# Interface changes in a nanobody against an HMA domain

The binder covers one face of a helix and the edge of the neighbouring strand on its target, an HMA domain-containing protein. It is a 120-residue nanobody whose CDR1 and CDR2 loops lie against the helix, while CDR3 runs along the strand and pairs with its backbone.

Target sequence: METTTYPVTGMTCGHCVTSVTAEVSRIPGVTDVAVDLAGGTVTVSADRAIDRETVRAAVDEAGYELGGAS

Starting nanobody: QLQLVESGGGLVQAGGSMRLSCAASGTFEIALMGWHRQAPGKQRELVARIIRDYARYDDSVKGRFTISRDNTKNTVYLQMNSLKVEDTAVYYCAALTPSTYLRLSEFAYWGQGTQVTVSS

Predicted structure:
Amino acid sequence: METTTYPVTGMTCGHCVTSVTAEVSRIPGVTDVAVDLAGGTVTVSADRAIDRETVRAAVDEAGYELGGAS
Amino acid sequence: QLQLVESGGGLVQAGGSMRLSCAASGTFEIALMGWHRQAPGKQRELVARIIRDYARYDDSVKGRFTISRDNTKNTVYLQMNSLKVEDTAVYYCAALTPSTYLRLSEFAYWGQGTQVTVSS
């Protein structure tokens, strides 16, 4: 099981949180998703390693941007 | 205050079908809805969950159960086909509202449960 936290920019409301959660939850191998608006993060738990680009694409599909590594 | 009301449970023969419904009262937007079940002497386990139109199922029910959601009425359904005696349990509706924090594995609101009994 792998758990990774990514910064996400552009989230300003609860609907944003729902959208990011829904799109990231579609990624094959993802078992849990947690989104924290105040911290500006998404935490992805999976039964395998998930490429950063795969997560970025899902966040982009939700309408937001995966932030830099810092 | 969000309230969840389950309906549709009861007694059914093995191999049969049953549809559970759960209606959420109130004006709250619902981010996530799902069904859990608890058999006597066992821990409560996730059966199915749905966020928007993306559904996830426990392996024991894949292909037999279908979760769906009526977007116009905060209502979730669980269609249960090819029922087995081992599906006998209290089935709980659960929900999570949008907030500044959301985790798919942590439901905040729970119904009272509806009994499903599958007889041979």

All structures and outcomes here come from computation rather than experiment. Each step changes the template, the best design so far, and is compared with it. Numbering is sequential along each chain, not by an antibody scheme. Target residues are always identified as such, and all others belong to the binder.

## Phe28→Glu, Tyr54→Phe and Leu104→Val

With Phe28→Glu, Tyr54→Phe and Leu104→Val on the binder, predicted binding is up against the starting design. Without its hydroxyl, residue 54 in CDR2 loses hydrogen bonds to target Glu23 and Arg26 but still rests against that arginine, which gains a salt bridge from Asp53. Val104 keeps the backbone bond to target Val33, while its packing shifts from target Thr21 to target Asp32. Residue 28 makes no lasting contact in either form. The salt bridge may help, although no change is isolated. All three enter the template.

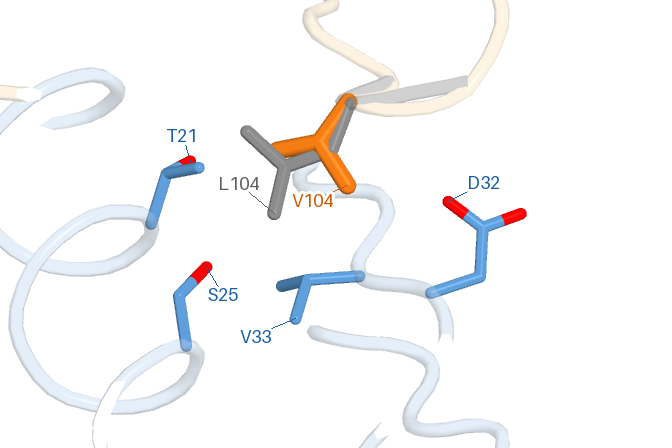
Leu104→Val beside target Thr21, Ser25, Asp32 and Val33, with the old side chain gray, the new one orange and target residues blue. These views use one predicted model apiece and draw its polar contacts as dashes; the text goes by what most predictions agree on, which may be fewer bonds.

## Thr97→Ala and Pro98→Val

If Thr97→Ala and Pro98→Val are introduced into CDR3, binding is predicted to improve greatly. Pro98 only grazes target Gly14 and Thr18, whereas Val98 sits against target Gly14 and His15. Glycine leaves the helix backbone exposed, and a compact branched side chain plausibly covers it well. Ile51 and Leu102 also gain contact with target Thr18, though Leu102 leaves target Thr21. Residue 97 stays off the interface but could influence loop shape. Both changes are carried forward.

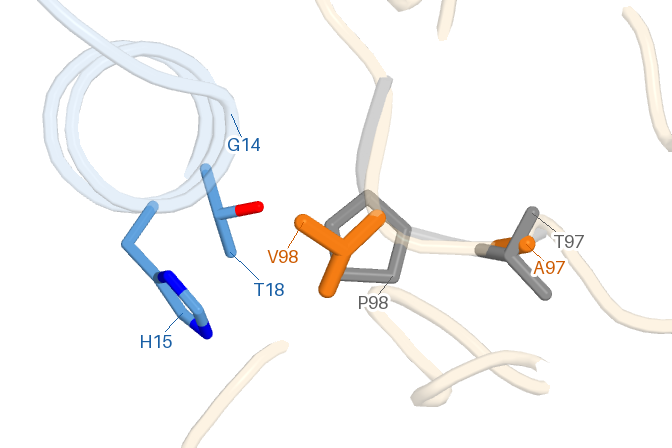
Pro98→Val and Thr97→Ala with target Gly14, His15 and Thr18.

## Ser99→Leu and Thr100→Tyr

Introducing Ser99→Leu and Thr100→Tyr gives a large decline in predicted binding. Residue 99 still only brushes target Gly14 and Val17, and residue 100 keeps its packing and backbone bond with target Leu37. Leu102 shifts from target Thr18 back to target Thr21. The added bulk brings no new partners, but the contacts do not explain so large a loss. The template stands.

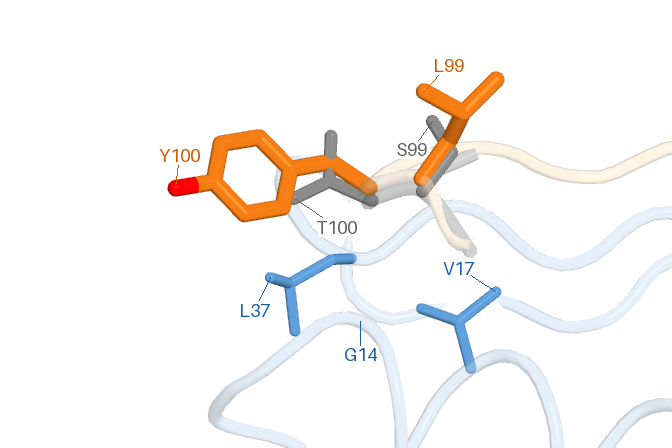
Thr100→Tyr and Ser99→Leu with target Gly14, Val17 and Leu37.

## Arg52→Leu, Val98→Ala and Thr100→Pro

The computed outcome of Arg52→Leu, Val98→Ala and Thr100→Pro is a strongly destabilized complex. Leu52 still meets target Ala22 but cannot replace arginine's hydrogen bond to target Ser19. The shorter Ala98 gives up target Gly14 and His15 and only skims target Thr18. Pro100 preserves the contacts with target Leu37, although its ring may restrict the loop. Any of these could contribute, and none is kept.

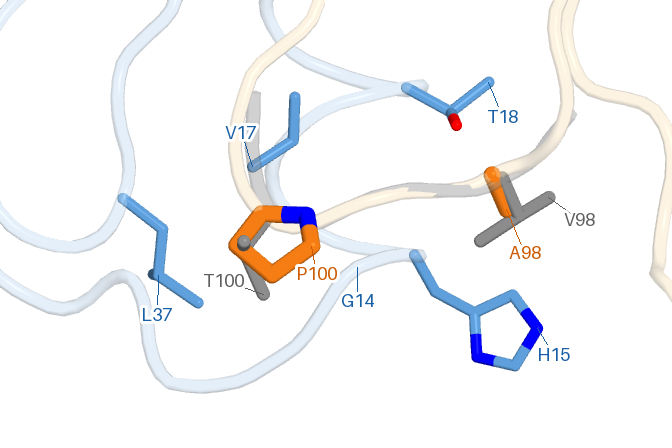
Thr100→Pro and Val98→Ala with target Gly14, His15, Val17, Thr18 and Leu37.

## Leu32→Val, Leu96→Ile, Leu102→Ile and Val104→Leu

For Leu32→Val, Leu96→Ile, Leu102→Ile and Val104→Leu, the predicted binding verdict is favorable. The longer Leu104 reaches target Thr21 again, keeps its hold on target Val33 and adds a backbone hydrogen bond to target Asp32. Ile102 retains target Val17 and the backbone bond to target Val35 but leaves target Thr18. Residues 32 and 96 do not engage the target.

The salt bridge from Asp53 to target Arg26 disappears, as does the contact of Phe54 with target Ser25, so neither seems essential. Better filling between helix and strand may outweigh these losses. All four changes enter the template.

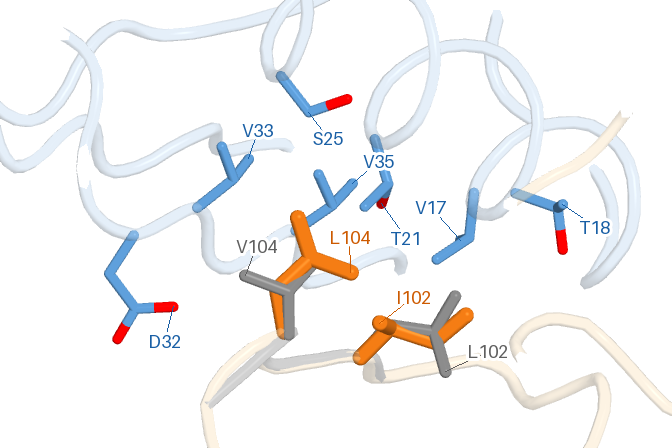
Leu102→Ile and Val104→Leu with target Val17, Thr18, Thr21, Asp32, Val33 and Val35.

## Arg52→Gly, Phe54→Tyr, Val98→Pro and Thr100→Asp

With Arg52→Gly, Phe54→Tyr, Val98→Pro and Thr100→Asp, predicted binding is sharply down. Gly52 has no side chain to lay against target Ala22, and Pro98 withdraws from target Gly14. In CDR1, Glu29 loses its hydrogen bond to target His15, and Ala31 leaves target Thr18. Asp100 keeps target Leu37, Tyr54 adds target Ser25 and Ile102 adds target Thr18, but these apparently cannot offset the other losses along the helix. The template is unchanged.

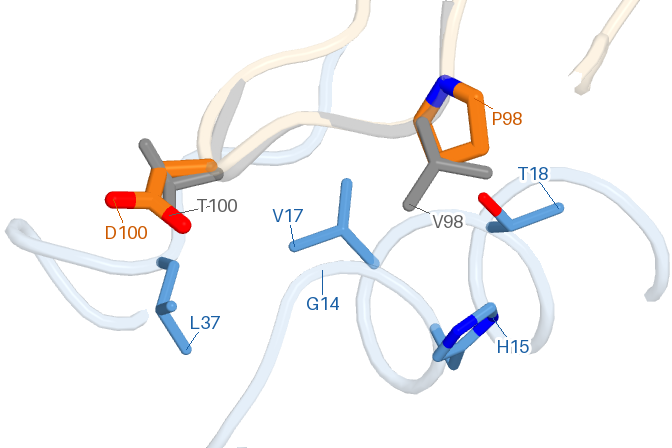
Thr100→Asp and Val98→Pro with target Gly14, His15, Val17, Thr18 and Leu37.

## Ala31→Thr, Arg52→Lys, Arg56→Ser and Thr100→Arg

If Ala31→Thr, Arg52→Lys, Arg56→Ser and Thr100→Arg are introduced, binding is expected to weaken. Target Thr18 gains a hydrogen bond from Thr31 and packing from Lys52, and Arg100 holds target Leu37 as threonine does. The short Ser56, however, loses arginine's hydrogen bond to the backbone of target Val30. That bond may matter more than the added contacts. The changes are dropped.

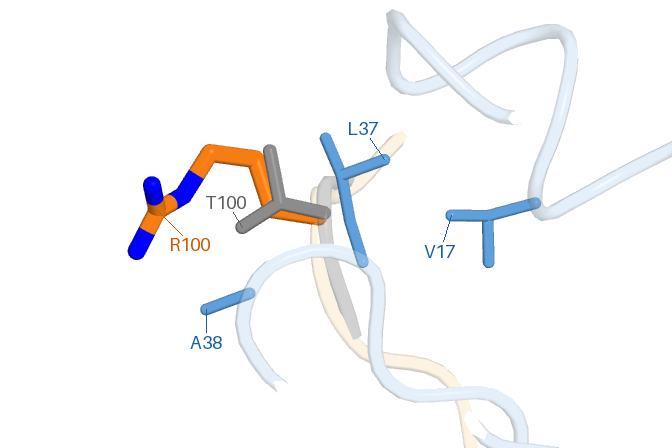
Thr100→Arg with target Val17, Leu37 and Ala38.

## Ala31→His and Phe54→Lys

Introducing Ala31→His and Phe54→Lys gives a steep decline in predicted binding. The variant cannot be placed reliably on the target, so its contacts are unknown. In the template, which is retained, Ala31 lies against target Thr18 and Phe54 against target Arg26. Histidine may crowd the first site, and lysine would bring like charges together at the second.

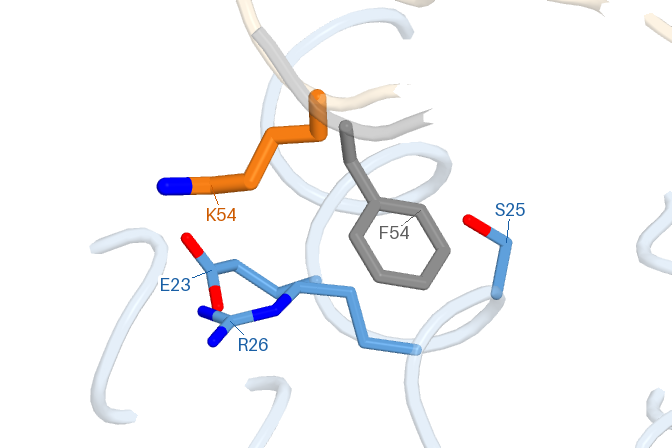
Phe54→Lys with target Glu23, Ser25 and Arg26.

## Arg52→Lys, Val98→Thr and Ser99→Phe

The modelled outcome of Arg52→Lys, Val98→Thr and Ser99→Phe is a less stable complex. Lys52 still meets target Ala22, Thr98 still covers target Gly14, and Phe99 remains at the fringe of target Gly14 and Val17. The contacts therefore do not explain the result. One possible cost is burying threonine's hydroxyl where valine has a methyl group. The template stands.

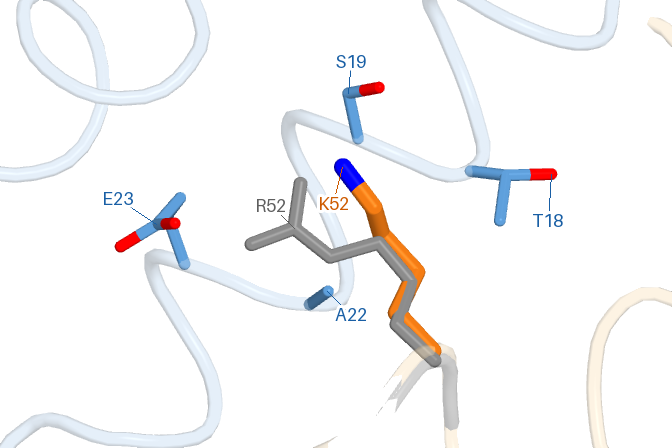
Arg52→Lys with target Thr18, Ser19, Ala22 and Glu23.

## Glu29→Ser, Phe54→Trp and Ile102→Glu

For Glu29→Ser, Phe54→Trp and Ile102→Glu, the predicted binding verdict is strongly unfavorable. Ser29 loses both the hydrogen bond and the packing with target His15, while Trp54 stays against target Arg26. Glu102 keeps isoleucine's contacts and adds hydrogen bonds to target Thr18 and Thr21. However, it puts a charge beside the nonpolar target Val17, and the new bonds may not repay the cost of shedding water. Nothing is carried forward.

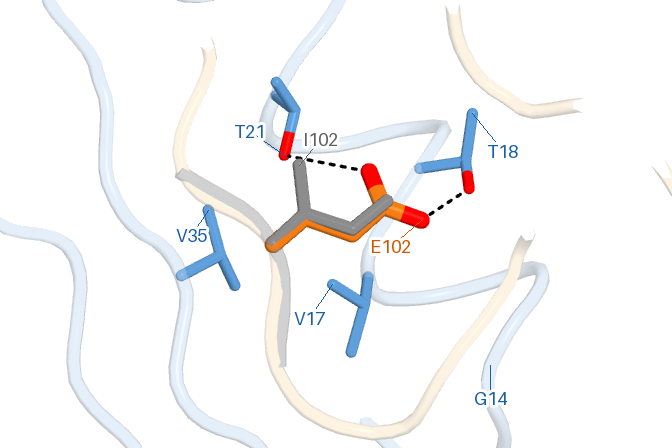
Ile102→Glu with target Gly14, Val17, Thr18, Thr21 and Val35.

## Arg56→Lys, Ile102→Asn and Ser105→Asn

With Arg56→Lys, Ile102→Asn and Ser105→Asn, predicted binding falls far below that of the template, which stays. No dependable model of the complex emerges. Asparagine at 102 would offer target Val17 a polar amide in place of hydrocarbon. The other changes alter the reach and geometry of groups that hydrogen-bond to the target, Arg56 to target Val30 and Ser105 to target Asp32, and could disturb both bonds.

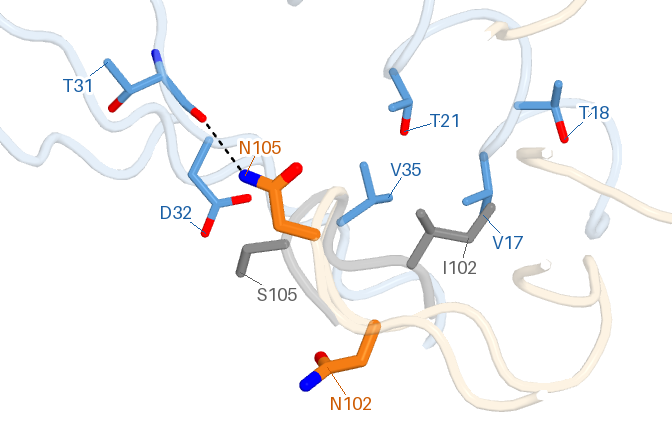
Ile102→Asn and Ser105→Asn with target Val17, Thr18, Thr21, Thr31, Asp32 and Val35.

## Ile51→Met, Ile102→Gln and Leu104→Asp

If Ile51→Met, Ile102→Gln and Leu104→Asp are introduced, binding is predicted to weaken greatly. The variant's placement is uncertain. In the template these residues form the nonpolar centre of the interface: Ile51 covers target Thr18, Thr21 and Ala22, Ile102 covers target Val17, and Leu104 spans target Thr21 and Val33. The polar replacements probably disrupt this patch, and Asp104 could also repel target Asp32. The changes are discarded.

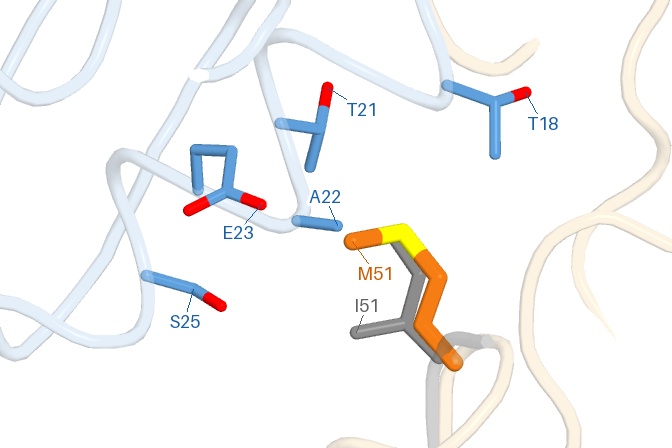
Ile51→Met, laid onto the template's pose, with target Thr18, Thr21, Ala22, Glu23 and Ser25.

## Arg52→Leu, Val98→Pro and Ile102→Leu

Introducing Arg52→Leu, Val98→Pro and Ile102→Leu gives a large drop in computed binding. Leu52 keeps target Ala22, and Leu102 adds target Thr21 to the existing contacts. The visible loss is at Pro98, which only grazes target Gly14 and Thr18. This fits a preference for valine there, although the step does not separate the three changes. The template is retained.

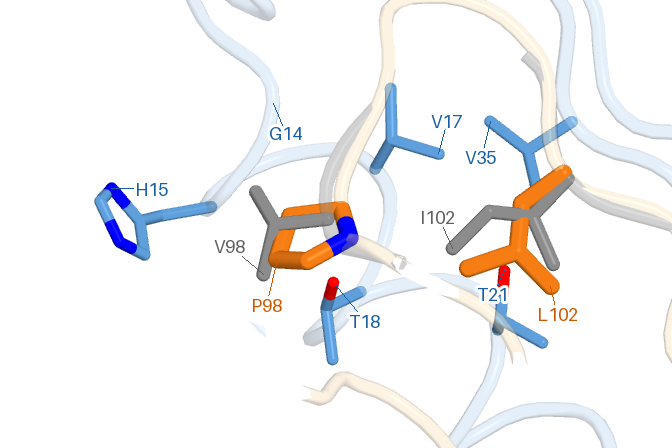
Ile102→Leu and Val98→Pro with target Gly14, His15, Val17, Thr18, Thr21 and Val35.

## Val32→Leu and Ala97→Thr

The predicted outcome of Val32→Leu and Ala97→Thr is a much less stable complex. Both restore starting residues, and neither position holds a lasting contact with the target before or after, so direct contacts offer no explanation. The smaller side chains may let CDR1 and CDR3 settle into suitable shapes, which would mean that the earlier gains arise partly away from the interface. Val32 and Ala97 remain in the template.

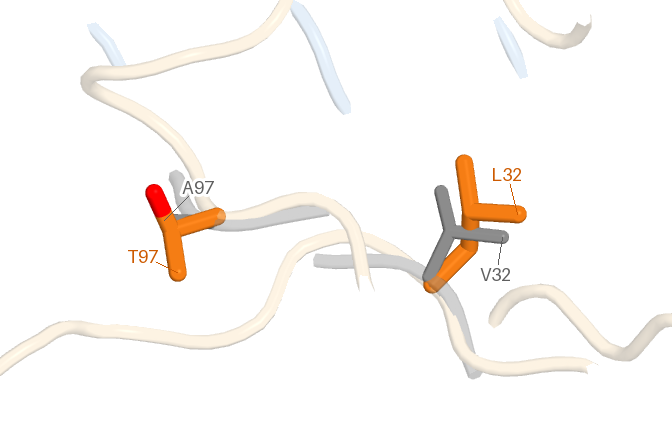
Val32→Leu and Ala97→Thr, with no target residue near enough to be drawn.

## Arg49→Ser, Arg56→Tyr, Val98→Leu and Ser99→Thr

For Arg49→Ser, Arg56→Tyr, Val98→Leu and Ser99→Thr, the computed binding verdict is strongly unfavorable. Ser49 loses a marginal contact with target Ser25, Tyr56 loses the bond to the backbone of target Val30, and Ala31 leaves target Thr18. Leu98 covers target Gly14 and His15, while Thr99 stays peripheral. The losses in CDR1 and CDR2 plausibly dominate, and the template stands.

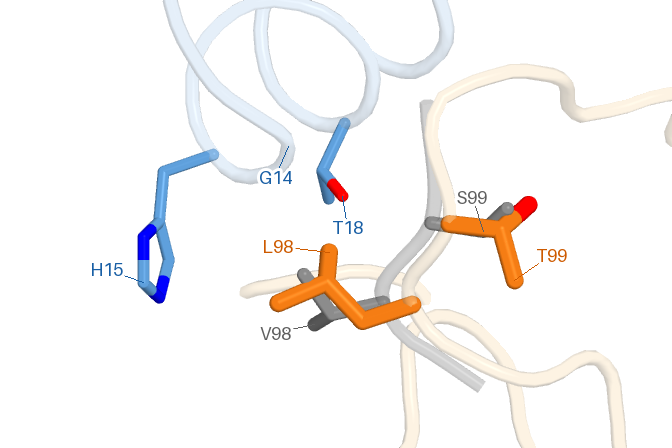
Val98→Leu and Ser99→Thr with target Gly14, His15 and Thr18.

## Ala31→Leu, Arg56→Glu, Val98→His and Leu104→Lys

With Ala31→Leu, Arg56→Glu, Val98→His and Leu104→Lys, predicted binding is far down. The modelled arrangement is too uncertain to assign contacts. Judging from the template, Leu31 and His98 may crowd target Thr18 and Gly14, and Lys104 would bring a charge against target Val33. Glutamate also cannot donate the hydrogen bond that Arg56 gives to target Val30. None of the changes is kept.

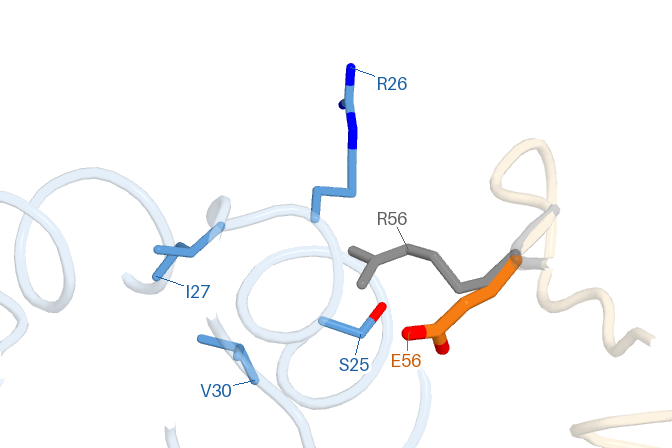
Arg56→Glu, laid onto the template's pose, with target Ser25, Arg26, Ile27 and Val30.

## Glu29→Leu, Ile51→His, Arg52→Tyr and Leu104→Tyr

If Glu29→Leu, Ile51→His, Arg52→Tyr and Leu104→Tyr are introduced, binding is expected to weaken severely. The variant has no reliable position on the target. Leucine's side chain cannot reproduce the hydrogen bond from Glu29 to target His15, and rigid rings may fit poorly where Ile51, Arg52 and Leu104 lie around target Thr21 and Ala22. The template is unchanged.

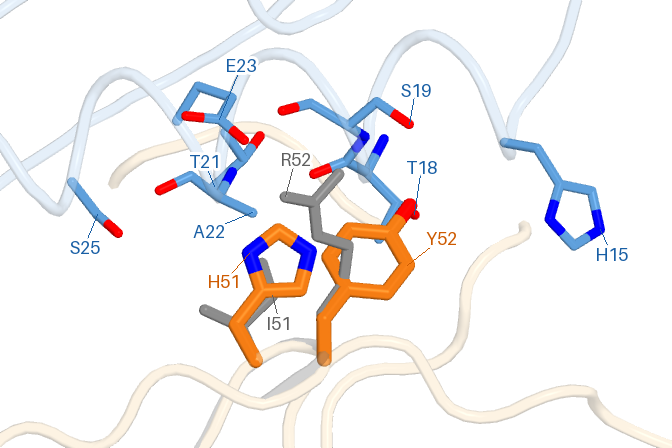
Arg52→Tyr and Ile51→His, laid onto the template's pose, with target His15, Thr18, Ser19, Thr21 and Ala22.

## The resulting design

The best design is the template from the fifth step, which is predicted to bind far better than the start and has a confidently modelled interface. It carries Phe28→Glu, Leu32→Val, Tyr54→Phe, Leu96→Ile, Thr97→Ala, Pro98→Val and Leu102→Ile, with position 104 back at leucine.

Final sequence: QLQLVESGGGLVQAGGSMRLSCAASGTEEIAVMGWHRQAPGKQRELVARIIRDFARYDDSVKGRFTISRDNTKNTVYLQMNSLKVEDTAVYYCAAIAVSTYIRLSEFAYWGQGTQVTVSS

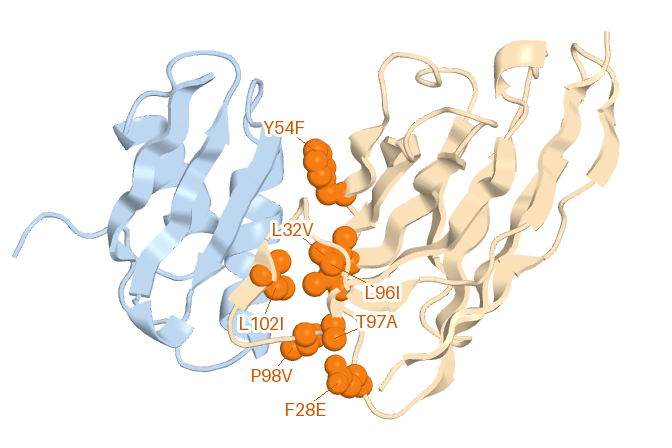
The whole final complex, with the target pale blue, the binder pale orange and side chains that differ from the start as orange spheres.

## What this target wants from a binder

The predictions favor a CDR3 that pairs with the target's strand edge, through backbone bonds from positions 100, 102 and 104 to target Leu37, Val35 and Val33. Tyr101 lies along that strand, while Arg103 forms a salt bridge and Ser105 hydrogen bonds with target Asp32. Tyr101 and Arg103 are never varied, so alternatives remain untested.

Against the helix, the predictions favor aliphatic side chains: Ile51, Ile102 and Leu104 at the centre, Val98 over target Gly14 and a small Ala31 beside target Thr18. At the rim, they favor hydrogen bonds from Glu29 to target His15 and from Arg56 to target Val30, with Arg52 against target Ala22 and Phe54 against target Arg26. Behind the interface, the compact pair Val32 and Ala97 is preferred.

Because every step combines changes, preferences at single positions are inferences. Taken together, the predictions argue against polar or charged residues at 102 and 104, added bulk at 31 and 99, proline or alanine at 98, and replacing Arg52 or Arg56. They favor preserving nonpolar packing and existing hydrogen bonds over adding new bonds at their expense.